Mutating a minibinder against a DUF1798 family protein

The binder covers a mostly helical face of a DUF1798 family protein from Geomicrobium. An aromatic loop lies at one end, tyrosines and glutamates at the other, and a largely hydrophobic strip between them. All structures and outcomes here are model predictions, not experimental results.

Target sequence: MVQQLRERSLQLLSDVERAKQYHRQKQEGQSFSFEGTILPFVNEVQERVEVWRGEALAFAEENAMNTLNAVQIEHTYENMYVIPTESFQAHVREKRYEERIQAIYYVMELLFDEMNEKSNAD

Starting binder: MMSEEEREELREVEERIDDFLLDILSDLVKVFLFFGGEERRRMRREIRRLERRMRRIVLSSSLSPAVKRRLLRRIEVQMRELREKFRERARRRR

Co-folded model of the target and the binder:
């Protein structure tokens, strides 16, 4: 269970890096096919974050975590749900887009710290 | 045989369709957060169905450009109405 959550969290962070790359390319003038690129990527990330959400909520509840809670997990889920579409938009509010990504990183760091503490509790 | 100008016009129309569909999807993604997985899949199927209809119209060799514009505008209206229906349903699920 913890190993699965770690792997899913790492995959989502990889998805954030792919989203950032698409955003840079879009801002440099690249066009993207809706059916060929945009929709498949959006669907893949949204499906992965749905699974992650359930596993992260279960982990937080089972471990009675003070530093990571359901509200932070839900906010990360919402940001991951939105980021893929915003990445393909040239005129998105850049400060807000960056704030979503930073919020994702922050919660992922808290989650990794908790998972690592469980591994080191010998 | 298509001229270079005709190829460029086709690319521009396809880009406009892609941009329009992205705008609709972006708006609906925020609404998706209020629905369960089955309803989300249903909404995505409707978006794909309308997208395929738009593509068939654009690629038709038997329709005039004026007819294509008219049909695409009707599909755009249908897509905006679909978006509003899902937004209304999201408000009622509270």
């Amino acid at each position: 269970m913890v190993q699965q959550l770690r792997e899913r969290s790492l995959q989502l962070l990889s998805d954030v890096e792919r989203a950032k790359q698409y955003h840079r390319q879009k801002q440099e003038g690249q066009s993207f096919s809706f059916e060929g690129t945009i929709l498949p990527f959006v669907n893949e990330v949204q499906e992965r974050v749905e699974v992650w959400r359930g596993e992260a909520l279960a982990f937080a509840e089972e471990n009675a975590m003070n530093t990571l809670n359901a509200v932070q997990i839900e906010h990360t889920y919402e940001n991951m749900y939105v980021i893929p579409t915003e990445s393909f938009q040239a005129h998105v509010r850049e400060k807000r887009y960056e704030e979503r990504i930073q919020a994702i990183y922050y919660v992922m760091e808290l989650l990794f710290d908790e998972m690592n503490e469980k591994s080191n509790a010998d | 045989m298509m001229s270079e100008e005709e190829r460029e016009e086709l690319r521009e129309v396809e880009e406009r369709i892609d941009d329009f569909l992205l705008d609709i999807l972006s708006d609906l993604v925020k609404v998706f957060l209020f629905f369960g997985g089955e309803e989300r899949r249903r909404m995505r199927r409707e978006i794909r169905r309308l997208e395929r209809r738009m593509r068939r119209i654009v690629l038709s060799s038997s329709l005039s450009p004026a007819v294509k514009r008219r049909l695409l505008r009707r599909i755009e209206v249908q897509m905006r109405e679909l978006r509003e229906k899902f937004r209304e349903r999201a408000r009622r699920r509270r």

The binder's first helix lies along this strip. Its D18 and L21 meet target F34 in the loop, its L22 and L25 cover target I38, V42, T85 and F88, and its V29, F32 and L33 gather around target Y81. The second helix reaches that tyrosine with R40 and R44. Each step mutates the best design so far, the parent sequence, and is compared with it.

In this model, L33R appears to leave the binder worse at binding the target. The first-helix leucine rests against target E78 and Y81. Arginine forms a salt bridge with E78 but leaves Y81, and binder R40 and R44 lose their hydrogen bonds to target Y77 and Y81. The new charge pair apparently cannot repay the disturbance around the tyrosines.

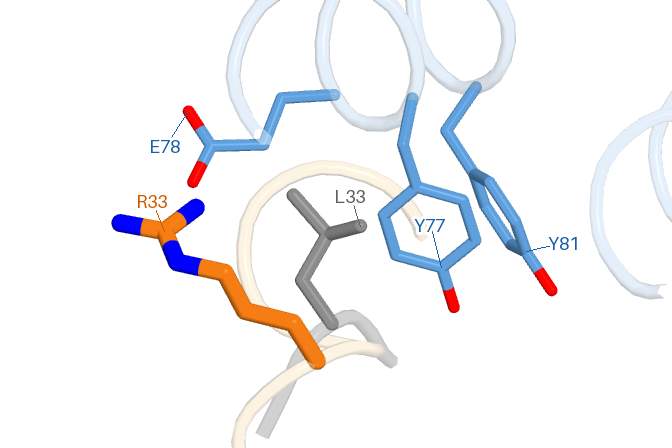
L33R beside target Y77, E78 and Y81, with the old side chain gray, the new one orange and target residues blue. The close-ups each come from a single predicted structure, whose polar contacts are dashed; the description keeps to bonds found in a majority of the models.

The prediction for D18T+I75V is that binding is sharply down. Binder D18 lies against target S33 and F34 and hydrogen-bonds to the F34 backbone, while I75, in the third helix, has no stable contact. The variant cannot be placed reliably. Losing the aspartate is a plausible cause, but the mutations are not separated.

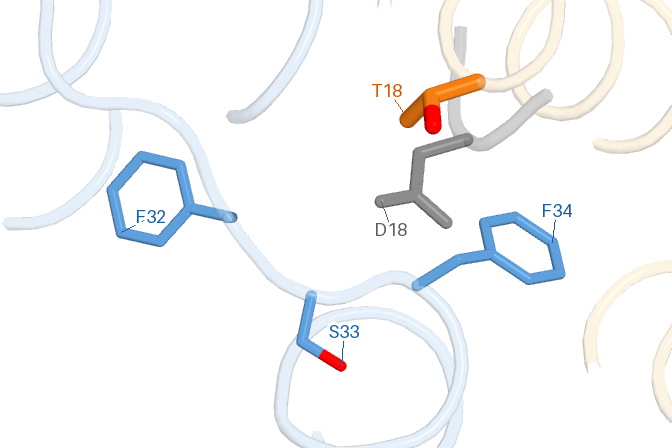
D18T beside target F32, S33 and F34.

The predicted grip of the D18N+R48A variant loosens greatly, and again no dependable pose emerges. Asparagine keeps roughly the shape of binder D18 without its charge, which may weaken the bond to the target loop. R48 makes no lasting target contact, but its removal from the binder's second helix could also matter.

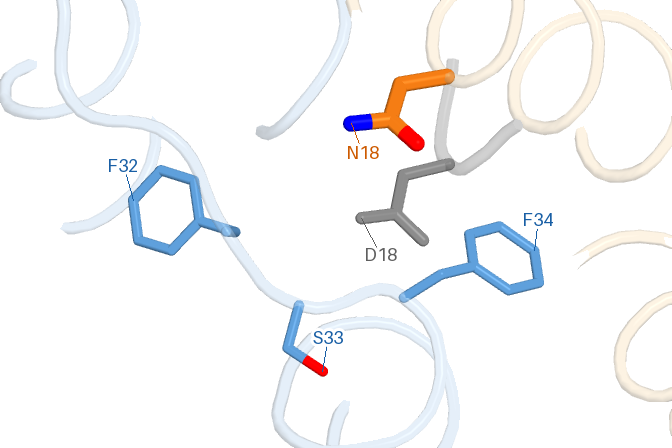
D18N with target F32, S33 and F34.

Should K30R be adopted, the target is expected to be held much more weakly. The first-helix lysine leans on target V82, near E86, and the arginine variant finds no convincing pose. The charge is unchanged, so the broader guanidinium group may fit poorly, although the contacts do not explain so large a loss.

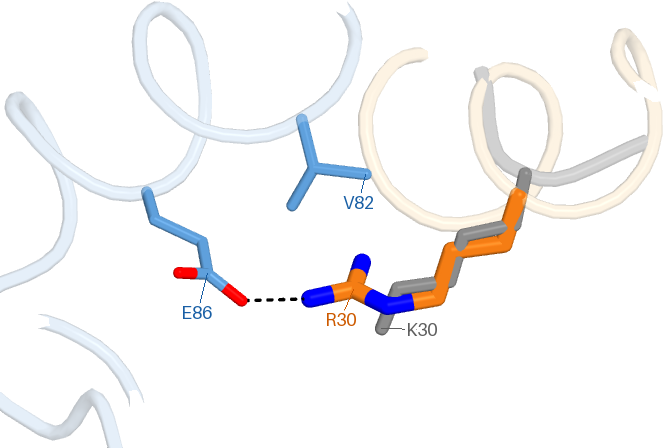
K30R near target V82 and E86.

Computed affinity after E12R+L33R stands below that of the parent sequence. Position 12, early in the binder's first helix, engages the target with neither side chain. Binder R33 again pairs with target E78 and gives up Y81, this time touching Y77. The second helix again loses its hydrogen bonds to the tyrosines, which points to L33R as the likely cause.

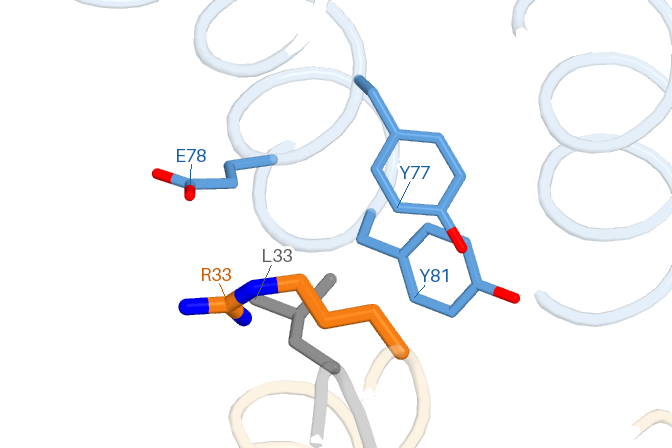
L33R among target Y77, E78 and Y81.

D18E appears, in the model, to make the binder worse at holding the target. Glutamate only grazes target F32 and F34, and the hydrogen bond to the F34 backbone is gone. Because the charge is kept and this mutation comes alone, reach seems to matter: an extra methylene probably carries the carboxylate past the spot where the loop can bond to it.

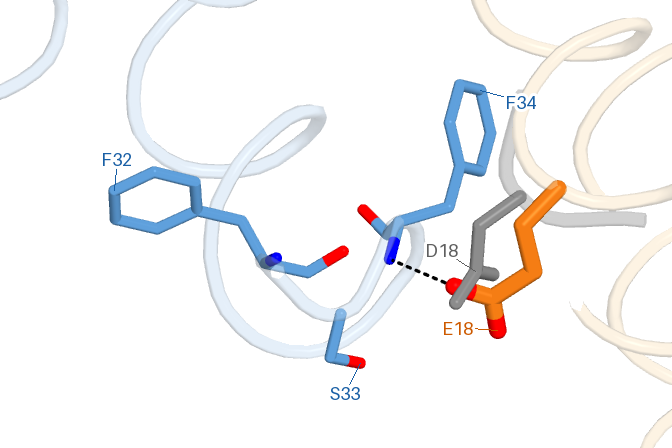
D18E next to target F32, S33 and F34.

For L22E+L25T, the computed call is that binding is far down. In the parent sequence, L22 nestles among target I38, T85, F88 and Q89, and L25 covers target F34, V42 and T85. The variant has no trustworthy pose. Placing a charge and a small polar group on this greasy patch presumably costs both packing and favorable contact with water.

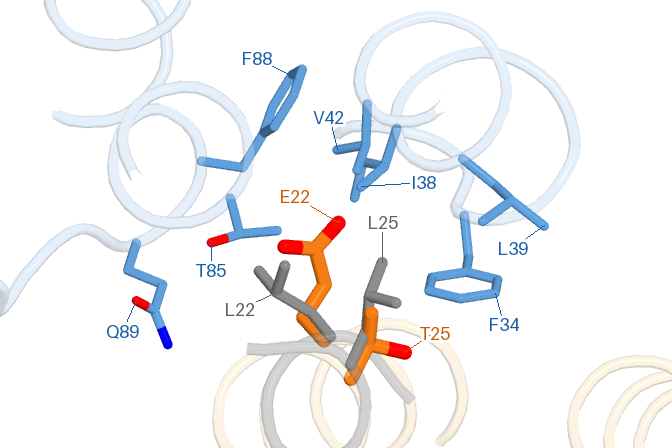
L22E+L25T laid onto the earlier design's pose, with target F34, I38, L39, V42, T85, F88 and Q89.

The modelled grip of the S26T variant neither tightens nor loosens appreciably. Serine and threonine both hydrogen-bond from the first helix to target Q89, so the hydroxyl appears to do the same job with or without the added methyl. The parent sequence keeps serine.

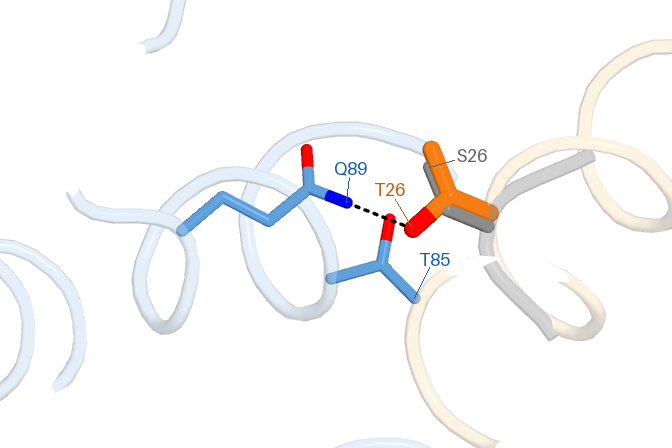
S26T beside target T85 and Q89.

With L25F adopted, the target is predicted to be held much more tightly. Phenylalanine keeps the leucine's contacts with target F34, V42 and T85 and extends to L39. Elsewhere, binder R40 gains a hydrogen bond to target Y81, and binder L22 slips off target T85. The larger ring probably fills hydrophobic space that leucine leaves open. L25F is carried forward into the parent sequence.

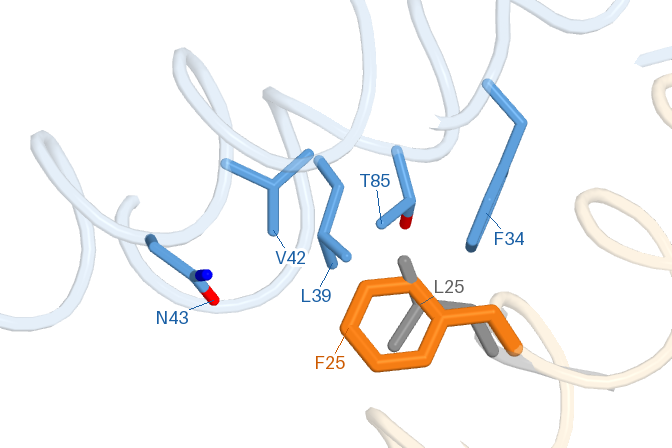
L25F among target F34, L39, V42, N43 and T85.

Predicted affinity after D18G+R40Y falls far below that of the new parent sequence, and the binder's placement becomes uncertain. Glycine removes the side chain that bonds to the target loop and tends to destabilize helices. Tyrosine cannot reproduce the salt bridge from binder R40 to target E50. Both ends of the interface change together, so either could be responsible.

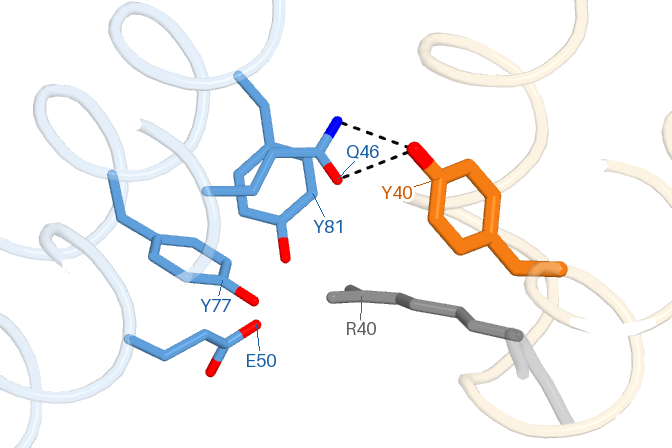
R40Y near target Q46, E50, Y77 and Y81.

In this model, L21H+F32M seems to leave a much poorer binder, with no reliable pose. In the parent's first helix, L21 sits against target F34, while F32 only brushes target Y81. The more polar histidine may be a poor partner for the loop's phenyl ring, though the methionine may share the blame.

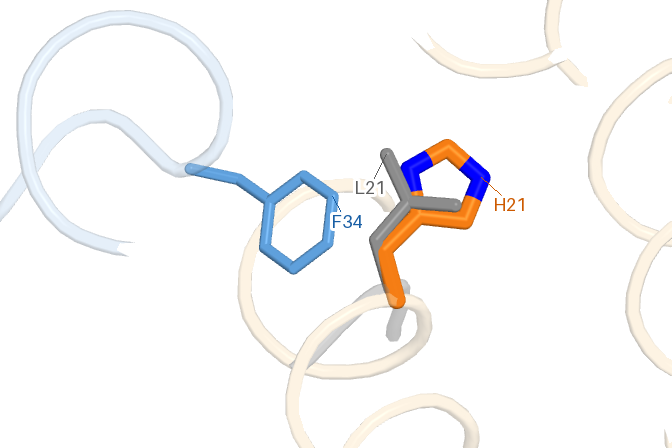
L21H beside target F34.

The call for L21K+R44L is that predicted binding drops steeply. Binder K21 still lies on target F34 and adds a salt bridge to target E35. On the second helix, however, leucine loses the hydrogen bonds that R44 now makes to target N43 and Q46, and binder R40 loses its bonds to target E50 and Y77. Those losses, or a charge beside the loop's ring, may outweigh the new pairing.

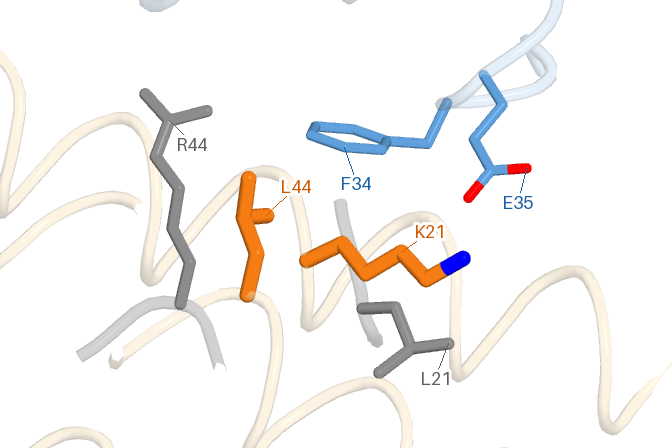
L21K+R44L with target F34 and E35, the old binder laid onto the new pose.

The computed grip of the L22V+F25L variant slackens greatly. Binder V22 keeps the leucine's partners, target I38, F88 and Q89, and also touches target F34, but the restored L25 no longer reaches target L39. Undoing L25F may well account for the drop, leaving the valine's own effect unknown.

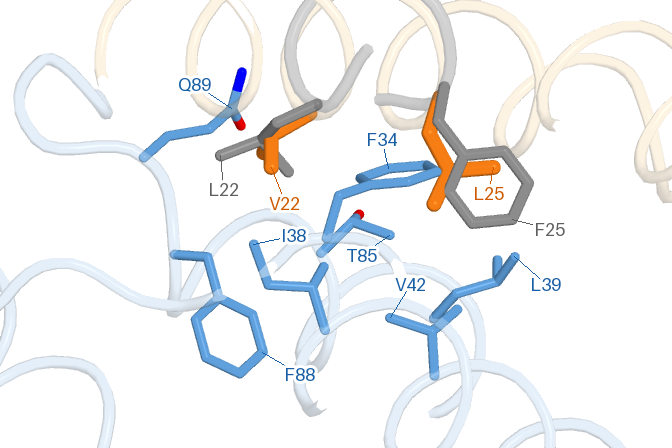
L22V+F25L among target F34, I38, L39, V42, T85, F88 and Q89.

Should L21R+L22S be adopted, the model expects a far weaker hold on the target. These binder leucines cover target F34, I38, F88 and Q89, and without them no credible pose is found. A charged arginine and a small serine probably strip too much nonpolar surface from the helix, although their shares cannot be told apart.

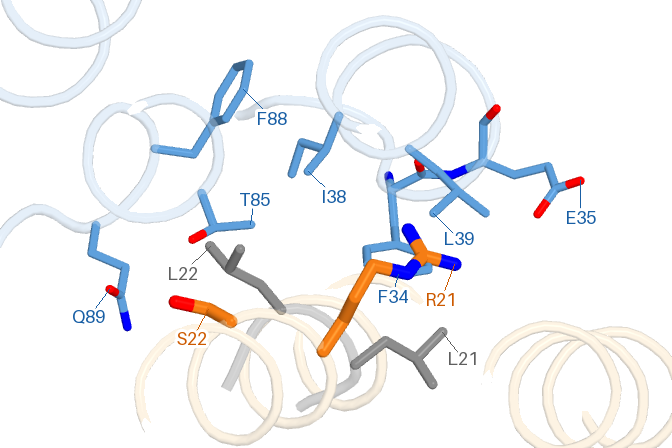
L21R+L22S laid onto the earlier design's pose, with target F34, E35, I38, L39, T85, F88 and Q89.

Modelled affinity after V77R stands about level with that of the parent sequence. This position is on the binder's third helix, and neither valine nor arginine makes a persistent target contact, which fits the lack of change. The parent sequence stays as it is.

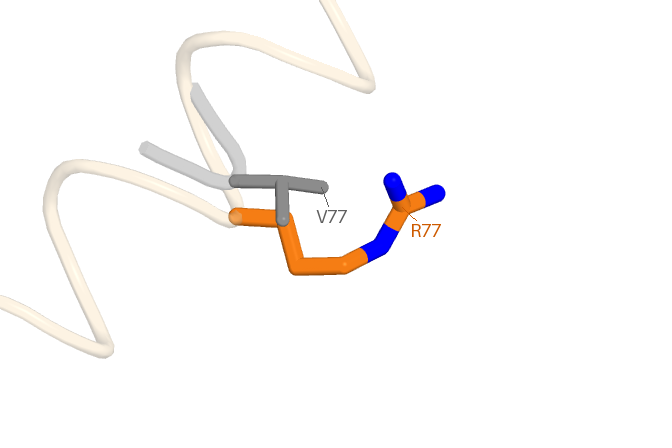
V77R, with no target residue close enough to be drawn.

F32V appears to leave the modelled binder worse at binding the target. Valine actually sits against target Y81, which binder F32 only skims, but the surroundings rearrange. Despite some new packing elsewhere, binder L33 leaves target Y77, and binder R40 and R44 lose hydrogen bonds to target Y81 and N43, respectively. The phenylalanine may therefore serve mainly to position its neighbors.

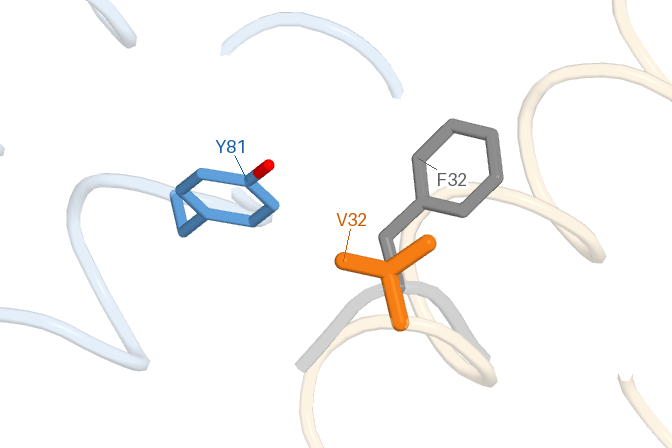
F32V beside target Y81.

The prediction for L22H+R40Y has binding far down, with no well-defined pose. Histidine brings polarity where binder L22 meets target I38 and F88, and tyrosine replaces the arginine that bonds to target E50, Y77 and Y81. Either change could be costly, and neither is tested alone.

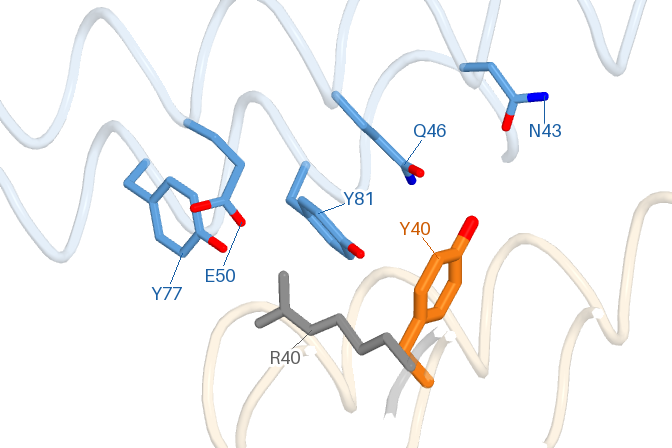
R40Y, with the variant laid onto the earlier design's pose, near target N43, Q46, E50, Y77 and Y81.

The predicted grip of the V77R+Q78G variant tightens greatly. Neither third-helix position has a steady target contact in the parent sequence, but now the pose shifts and binder R77 forms a salt bridge with target E35. Binder E15 gains a hydrogen bond to target S31, binder L22 regains target T85, and the binder's own F34 meets target E78. In exchange, binder K30, L33 and R40 lose contact with target V82, Y77 and E50, respectively.

Since V77R alone changes little, Q78G appears necessary for the gain, although glycine makes no steady contact itself. Removing the glutamine side chain may let the third helix settle differently and bring the arginine within reach. Whether Q78G would suffice alone is unknown. Both mutations are kept.

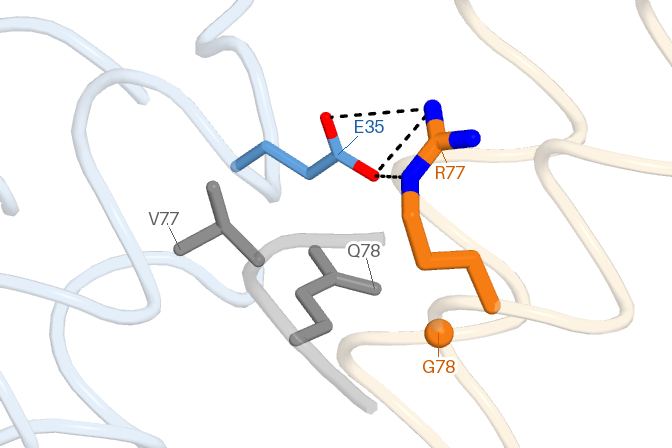
V77R+Q78G with target E35, the old binder laid onto the new pose.

The best design overall is L25F+V77R+Q78G, predicted to bind far better than the start, with a confidently modelled interface.

Final binder: MMSEEEREELREVEERIDDFLLDIFSDLVKVFLFFGGEERRRMRREIRRLERRMRRIVLSSSLSPAVKRRLLRRIERGMRELREKFRERARRRR

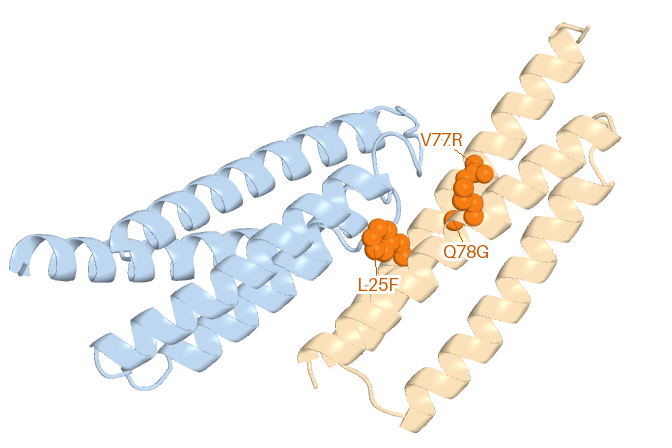
The whole final complex, with the target pale blue, the binder pale orange and side chains that differ from the start as orange spheres.

The predictions favor a binder whose first helix lays nonpolar side chains along the target's hydrophobic strip. The clearest preference is phenylalanine at binder position 25, reaching target L39, supported by leucines at 21 and 22, although those are only changed alongside other mutations. At the loop end, the model prefers aspartate at binder 18 for the target F34 backbone. Around target Y81 it prefers binder F32 and L33. Lysine suits binder 30, where it finally pairs with target E86, and either serine or threonine at 26 serves target Q89.

Along the acidic flank, the predictions favor basic side chains. In the final pose these come from the binder's third helix in place of the second: R77 meets target E35, K85 meets target N43 and Q46, R89 meets target E47, E50 and Y81, and R92 meets target E47, with glycine at binder 78 apparently permitting the arrangement. The predictions argue against making the hydrophobic center polar, shrinking the binder's aromatics at 25 and 32, trading packing for an isolated salt bridge, or assuming that conservative swaps such as D18E and K30R are harmless.